# A minibinder along an exposed strand of excisionase

The starting design, an 80-residue minibinder, sat against excisionase with its second strand paired to the target's N-terminal strand and its third helix lying across the neighboring side chains. Every structure and outcome described here was computed, and none was measured.

Target sequence: MPQVKIKEIIYTPTGGTEEPTGGDYEHLMQRWQGLTLPTAKQFVKEMRENAEFEQYVFNPTHKLMFVDYEGFRKFWKWKQLNRYRAKKISLAEIESDKALAKRLGF

Starting binder: SEYMTFLISTAELEKYSDQELVEILLNEFLRSGLPEEMKREFRDPMRDAILEGVRIIRAMAAKFKVPPGRKFTLEMMLNQ

Predicted structure:
Amino acid sequence: MPQVKIKEIIYTPTGGTEEPTGGDYEHLMQRWQGLTLPTAKQFVKEMRENAEFEQYVFNPTHKLMFVDYEGFRKFWKWKQLNRYRAKKISLAEIESDKALAKRLGF
Amino acid sequence: SEYMTFLISTAELEKYSDQELVEILLNEFLRSGLPEEMKREFRDPMRDAILEGVRIIRAMAAKFKVPPGRKFTLEMMLNQ
């Protein structure tokens, strides 16, 4: 039976001359050397479940996932920042203080 | 497997309805260099996949508030 399936949707932010601003799991693992598929999936799941980070994930079907790379970078950094904190610092708290955001690499 | 790739600009998303854009892209497929028998066999499933892709792209553009002047690449895989 002839079938046509959507293999990929890529968003190119400026006329097709710049690199894409996000991608799927394969592209995440290419961009972050050493990132494993189980870890990438867990991080994206956590982003979807976090009100501050869900804006960076688009998962329209089980087979299609798109995550914004800057959002993913911020999430990973935010996660490391809060790794041993009893009370987590929110992304909003970090970004509301320009000096703090710059010092922490947000 | 054979592949077909479409480029869809934000301007095209704004200018055309779903049905108009589907027909434009389907015509690109039908004018492609793929074998004519393949184009006949895949015409209807390609139309369906293009419509799905256009709707997904519109949802993505809305979610990320994609500004004018951007492009989406929509790649299709054709399986017998």

Backbone hydrogen bonds ran from binder Lys71, opposite target Thr12, to binder Asn79, opposite target Gln3. The helix covered target Val4, Ile6 and Ile9 and ended against target Phe58 and Phe66. Each candidate was made from the best design so far, called the parent sequence, and compared with it.

## The helix end and the paired strand

F64M scored about level with the parent sequence and was not kept. At the end of the binder helix, methionine touched target Tyr56, Phe58 and Phe66 just as phenylalanine had, suggesting that either large nonpolar side chain could serve.

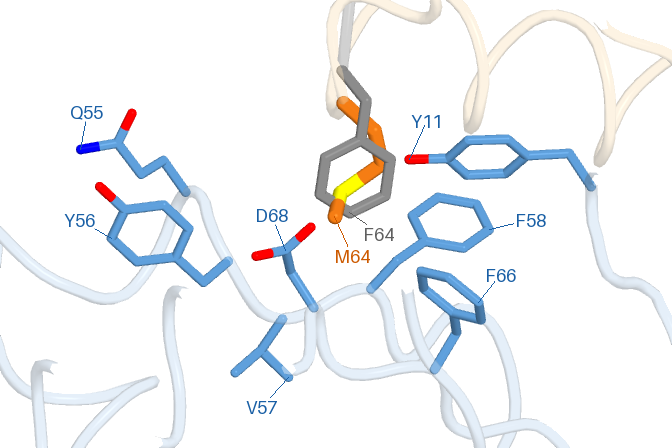
F64M, with the old side chain in gray, the new one in orange, and target residues including Tyr56, Phe58 and Phe66 in blue. These views use one predicted model apiece and draw its polar contacts as dashes; some don't hold up in repeat predictions, and the text doesn't count them.

R70F was a far better predicted binder and became the parent sequence. At the start of the binder's paired strand, arginine had rested on target Tyr11 and Pro13. Phenylalanine kept both and added target Thr12, while binder Phe64 also reached Tyr11. A rigid ring probably suited the tyrosine and proline surfaces better than a flexible, charged chain.

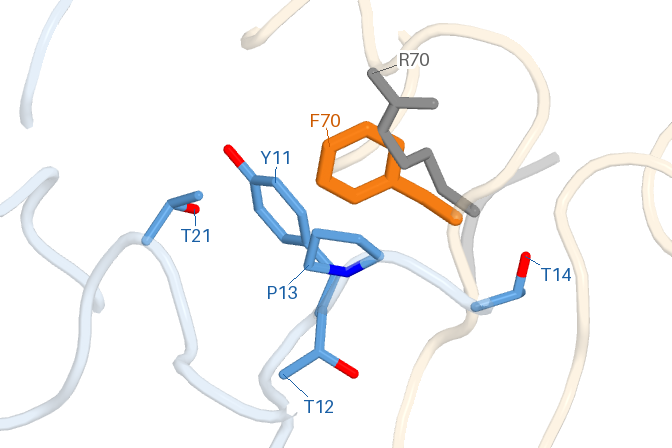
R70F beside target Tyr11, Thr12 and Pro13.

M76E scored far below the parent sequence. Farther along the strand, methionine had lain against target Val4 and Ile6, whereas glutamate found no lasting partner. The binder shifted, its Pro45 and Ala49 leaving target Val4 and its Glu2 pairing with target Gln3 and Lys5. This greasy patch seemed a poor place for a carboxylate.

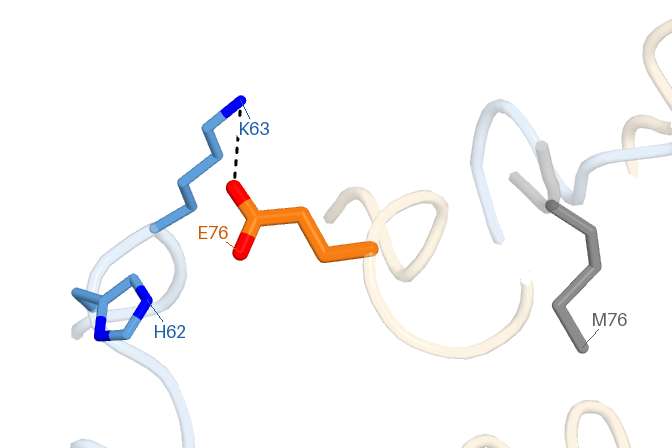
M76E, with the old binder overlaid on the new pose and target His62 and Lys63 drawn.

E75L underperformed in silico. The binder's glutamate had sat against target Lys7 and near the like charge of target Glu8. Leucine touched both and preserved the backbone bonds, but binder Tyr3 lost contact with Lys7. An acid beside that lysine may have been worth more than relief from the repulsion.

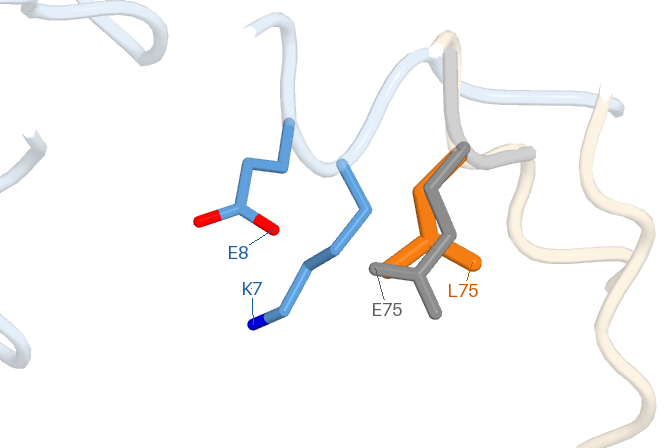
E75L opposite target Lys7 and Glu8.

## The face of the helix

A59E made no appreciable difference to the prediction and was dropped. Glutamate leaned on target Phe58 as alanine had, so this helix position apparently had room for a longer, charged side chain.

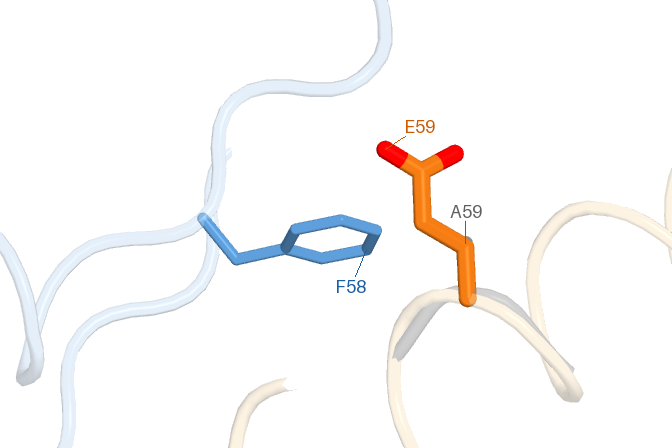
A59E next to target Phe58.

F42V scored on a par with the parent sequence, which stayed unchanged. Near the helix's other end, valine gave up target Pro2 but held Gln3 and Val4. The ring's extra reach seemed to matter little.

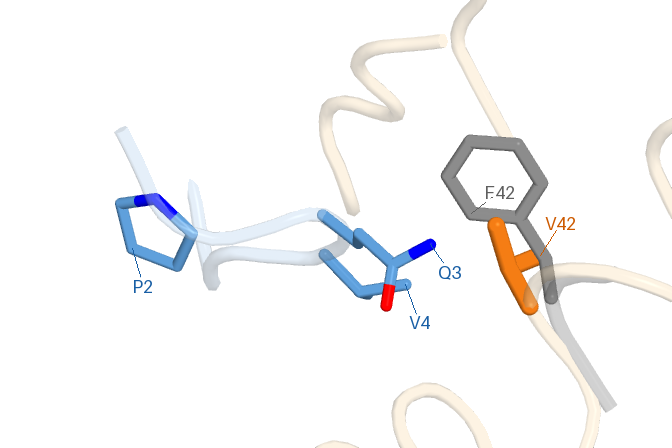
F42V near target Pro2, Gln3 and Val4.

## The connecting loop and the adjoining strand

G69H/K71M was a far poorer predicted binder. Gly69, in the binder loop between helix and strand, had made backbone hydrogen bonds with target Thr14, as binder Lys71 had with target Thr12. Both links disappeared, leaving histidine only grazing those threonines and methionine scarcely reaching target Ile10. This end of the pairing appeared to fray, though the candidate could not show which substitution was responsible.

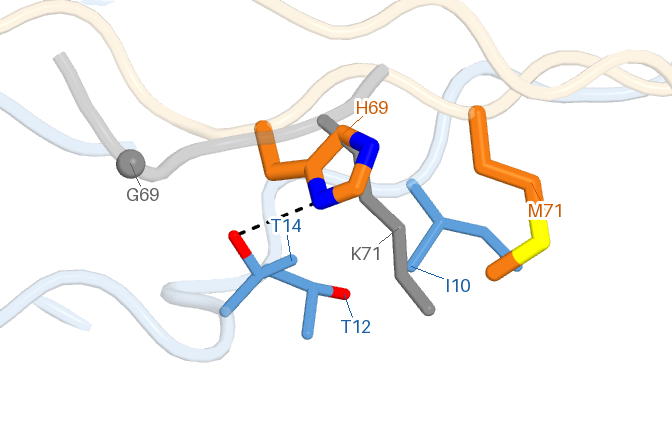
G69H/K71M near target Ile10, Thr12 and Thr14, with the old binder overlaid on the new pose.

V66F/K71M scored below the parent sequence. Binder position 66, in the loop, traded target Tyr11 for Pro13, Pro20 and Phe66, while Met71 lost the bond to target Thr12 and settled on Ile10. The whole binder shifted much as it had with M76E, loosening the helix's hold on target Pro2 and Val4.

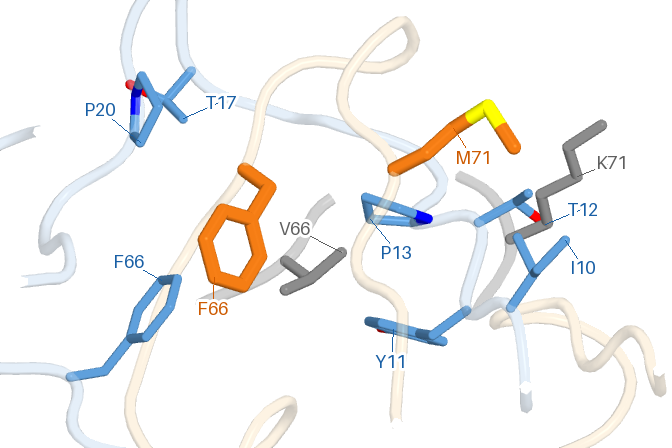
V66F/K71M with target Ile10, Tyr11, Pro13, Pro20 and Phe66, the old binder superposed on the new pose.

A59E/K71M underperformed the parent sequence in silico. Binder Glu59 still touched target Phe58, and Met71 kept the backbone bond to target Thr12 while adding contact with Thr14, so the contacts offered no clear cause. Because A59E alone had been neutral, K71M was the likelier liability.

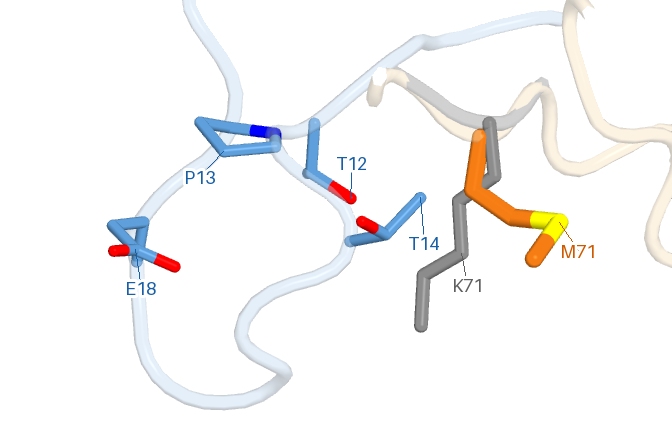
The K71M substitution near target Thr12, Pro13, Thr14 and Glu18.

K71H/E75Y was a poorer predicted binder. Both strand positions kept their backbone pairing, histidine added hydrogen bonds to target Thr12 and Thr14, and tyrosine lay on target Glu8 and Ile10 instead of Lys7. As with E75L, binder Tyr3 lost that lysine. Removing the acid may again have been costly, but the two effects were not separated.

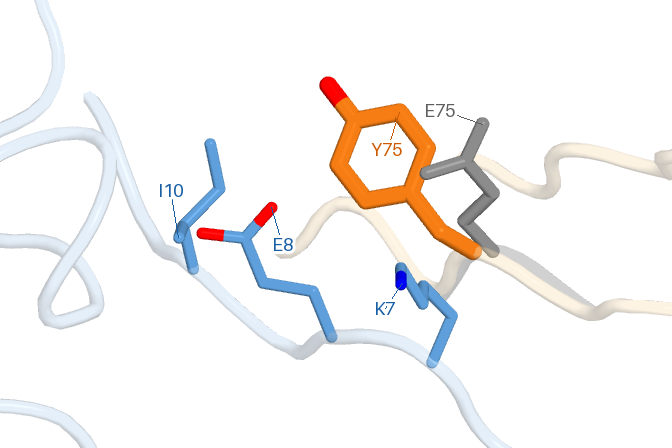
The E75Y substitution beside target Lys7, Glu8 and Ile10.

V66F/M77T outperformed the parent sequence in silico, and both substitutions were carried forward. The binder's new Phe66 retained target Tyr11 and reached Pro20. Its Thr77, a residue type well suited to strands, kept the backbone bond to target Lys5 and added contact with Lys7. Among other rearrangements, binder Phe64 gained a backbone bond to target Thr21, while binder Met60 left target Ile9 and Tyr11. Neither substitution could be credited alone.

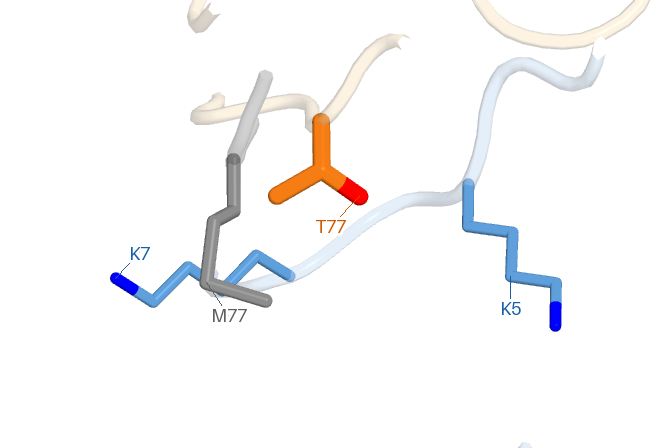
The M77T substitution opposite target Lys5 and Lys7.

T77E scored about the same as the new parent sequence and was not adopted. The backbone bond to target Lys5 survived and the packing against Lys7 went. Placing an acid near these lysines brought no evident net gain.

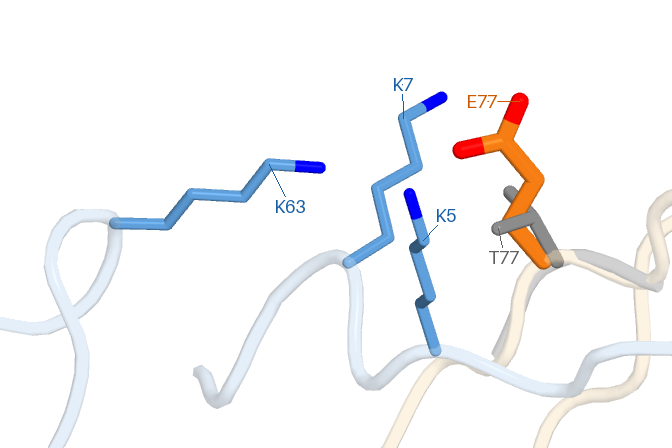
T77E with target Lys5, Lys7 and Lys63.

## The nonpolar patches and the binder's tail

F64Y scored far below the parent sequence. The ring at the helix end stayed against target Thr21, Gly22, Phe66, Val67 and Asp68, but lost Phe58 while gaining a hydrogen bond to the backbone of target Phe66. In the binder loop, Pro67 left target Pro20 and Gly69 lost its backbone pairing with target Thr14. Since methionine had been tolerated in an earlier parent sequence, accommodating the polar hydroxyl was plausibly the problem.

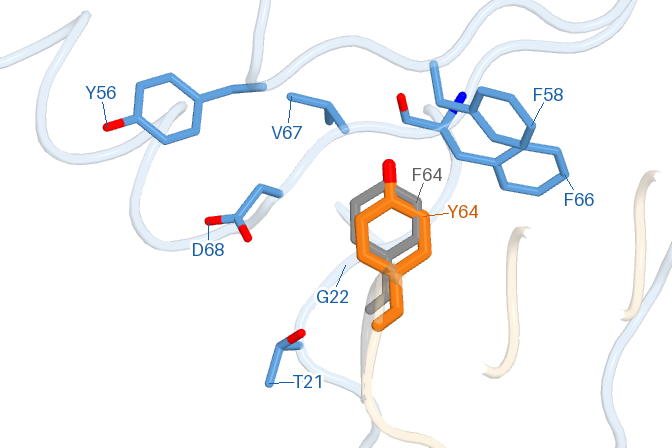
F64Y among target Thr21, Gly22, Phe58, Phe66, Val67 and Asp68.

Q80F left the prediction essentially unchanged and was set aside. At the binder's C-terminus, either residue only brushed target Met1 and Pro2, presumably giving the ring little chance of burial.

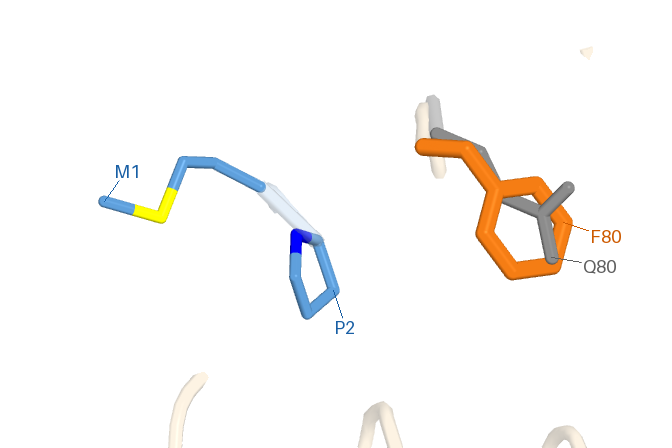
Q80F near target Met1 and Pro2.

I57Y/M76R underperformed by a wide margin in silico. In the helix, tyrosine largely lost isoleucine's contact with target Ile9. Arginine lay on target Val4 and Ile6, but binder Leu74 lost Ile6, and the backbone bond to target Thr21 passed from binder Phe64 to Lys65. Either the bulkier ring or a charge on the nonpolar patch could have been responsible, the latter echoing M76E.

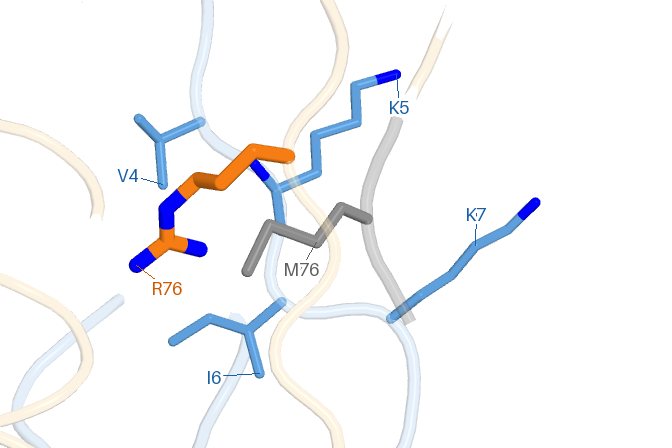
The M76R substitution against target Val4, Lys5, Ile6 and Lys7.

## Where the two loops meet

G69H was a better predicted binder and became the parent sequence. Histidine preserved glycine's backbone bonds to target Thr14 and added contact with target Gly15, while binder Met60 regained target Tyr11. The extra packing may explain the gain. The earlier loss with G69H/K71M therefore probably reflected K71M, the combination or the different parent sequence.

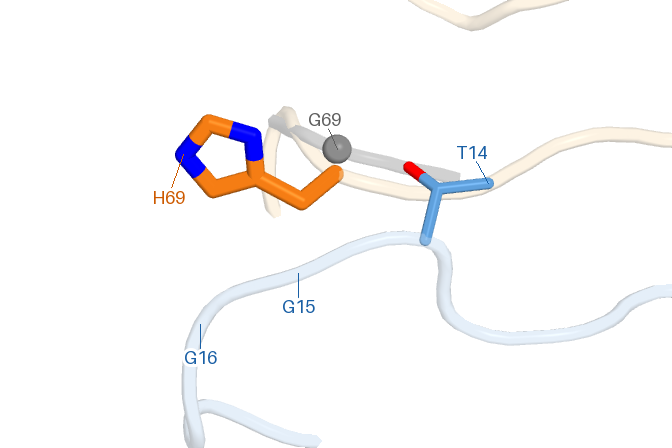
G69H beside target Thr14, Gly15 and Gly16.

F66M scored far below that parent sequence. Methionine in the binder loop touched the same target residues, Tyr11 and Pro20, so the contacts did not explain the drop. A flat, rigid side chain may have fitted those rings better.

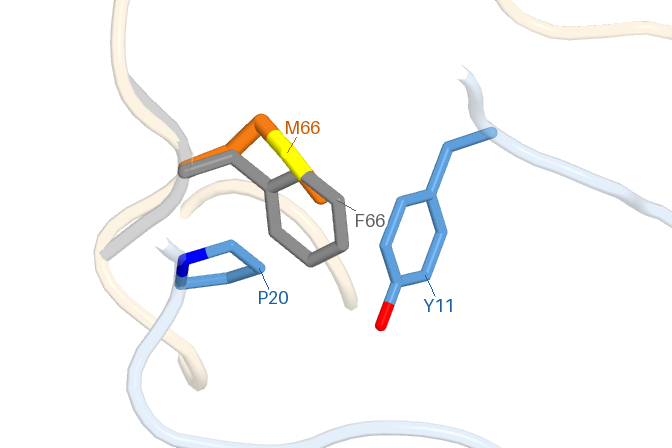
F66M with target Tyr11 and Pro20.

## The interface as a whole

The best design carried V66F/G69H/R70F/M77T. It was a far better predicted binder than the start, and its interface was modelled with confidence.

Final binder: SEYMTFLISTAELEKYSDQELVEILLNEFLRSGLPEEMKREFRDPMRDAILEGVRIIRAMAAKFKFPPHFKFTLEMTLNQ

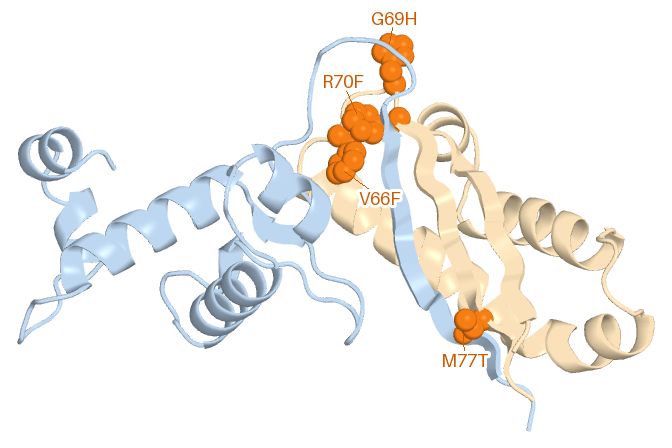
The final complex, with the target in pale blue, the binder in pale orange and the side chains that differ from the start as orange spheres.

The predictions favored a binder that paired its backbone along target Gln3 to Thr14 and covered the adjacent surface with nonpolar side chains. They preferred phenylalanine at binder positions 66 and 70, around target Tyr11, Pro13 and Pro20, and histidine at 69 when the pairing was intact. They also favored a large nonpolar residue at binder position 64, methionine at 76 over target Val4 and Ile6, and retention of binder Lys71 and Glu75. Binder positions 42, 59, 77 and 80 tolerated the alternatives tried.

The changes to avoid, by these predictions, were a charge at binder position 76, tyrosine at 64, methionine in place of the ring at 66, loss of the acid at 75, and probably replacement of Lys71, although that was only tested alongside other substitutions.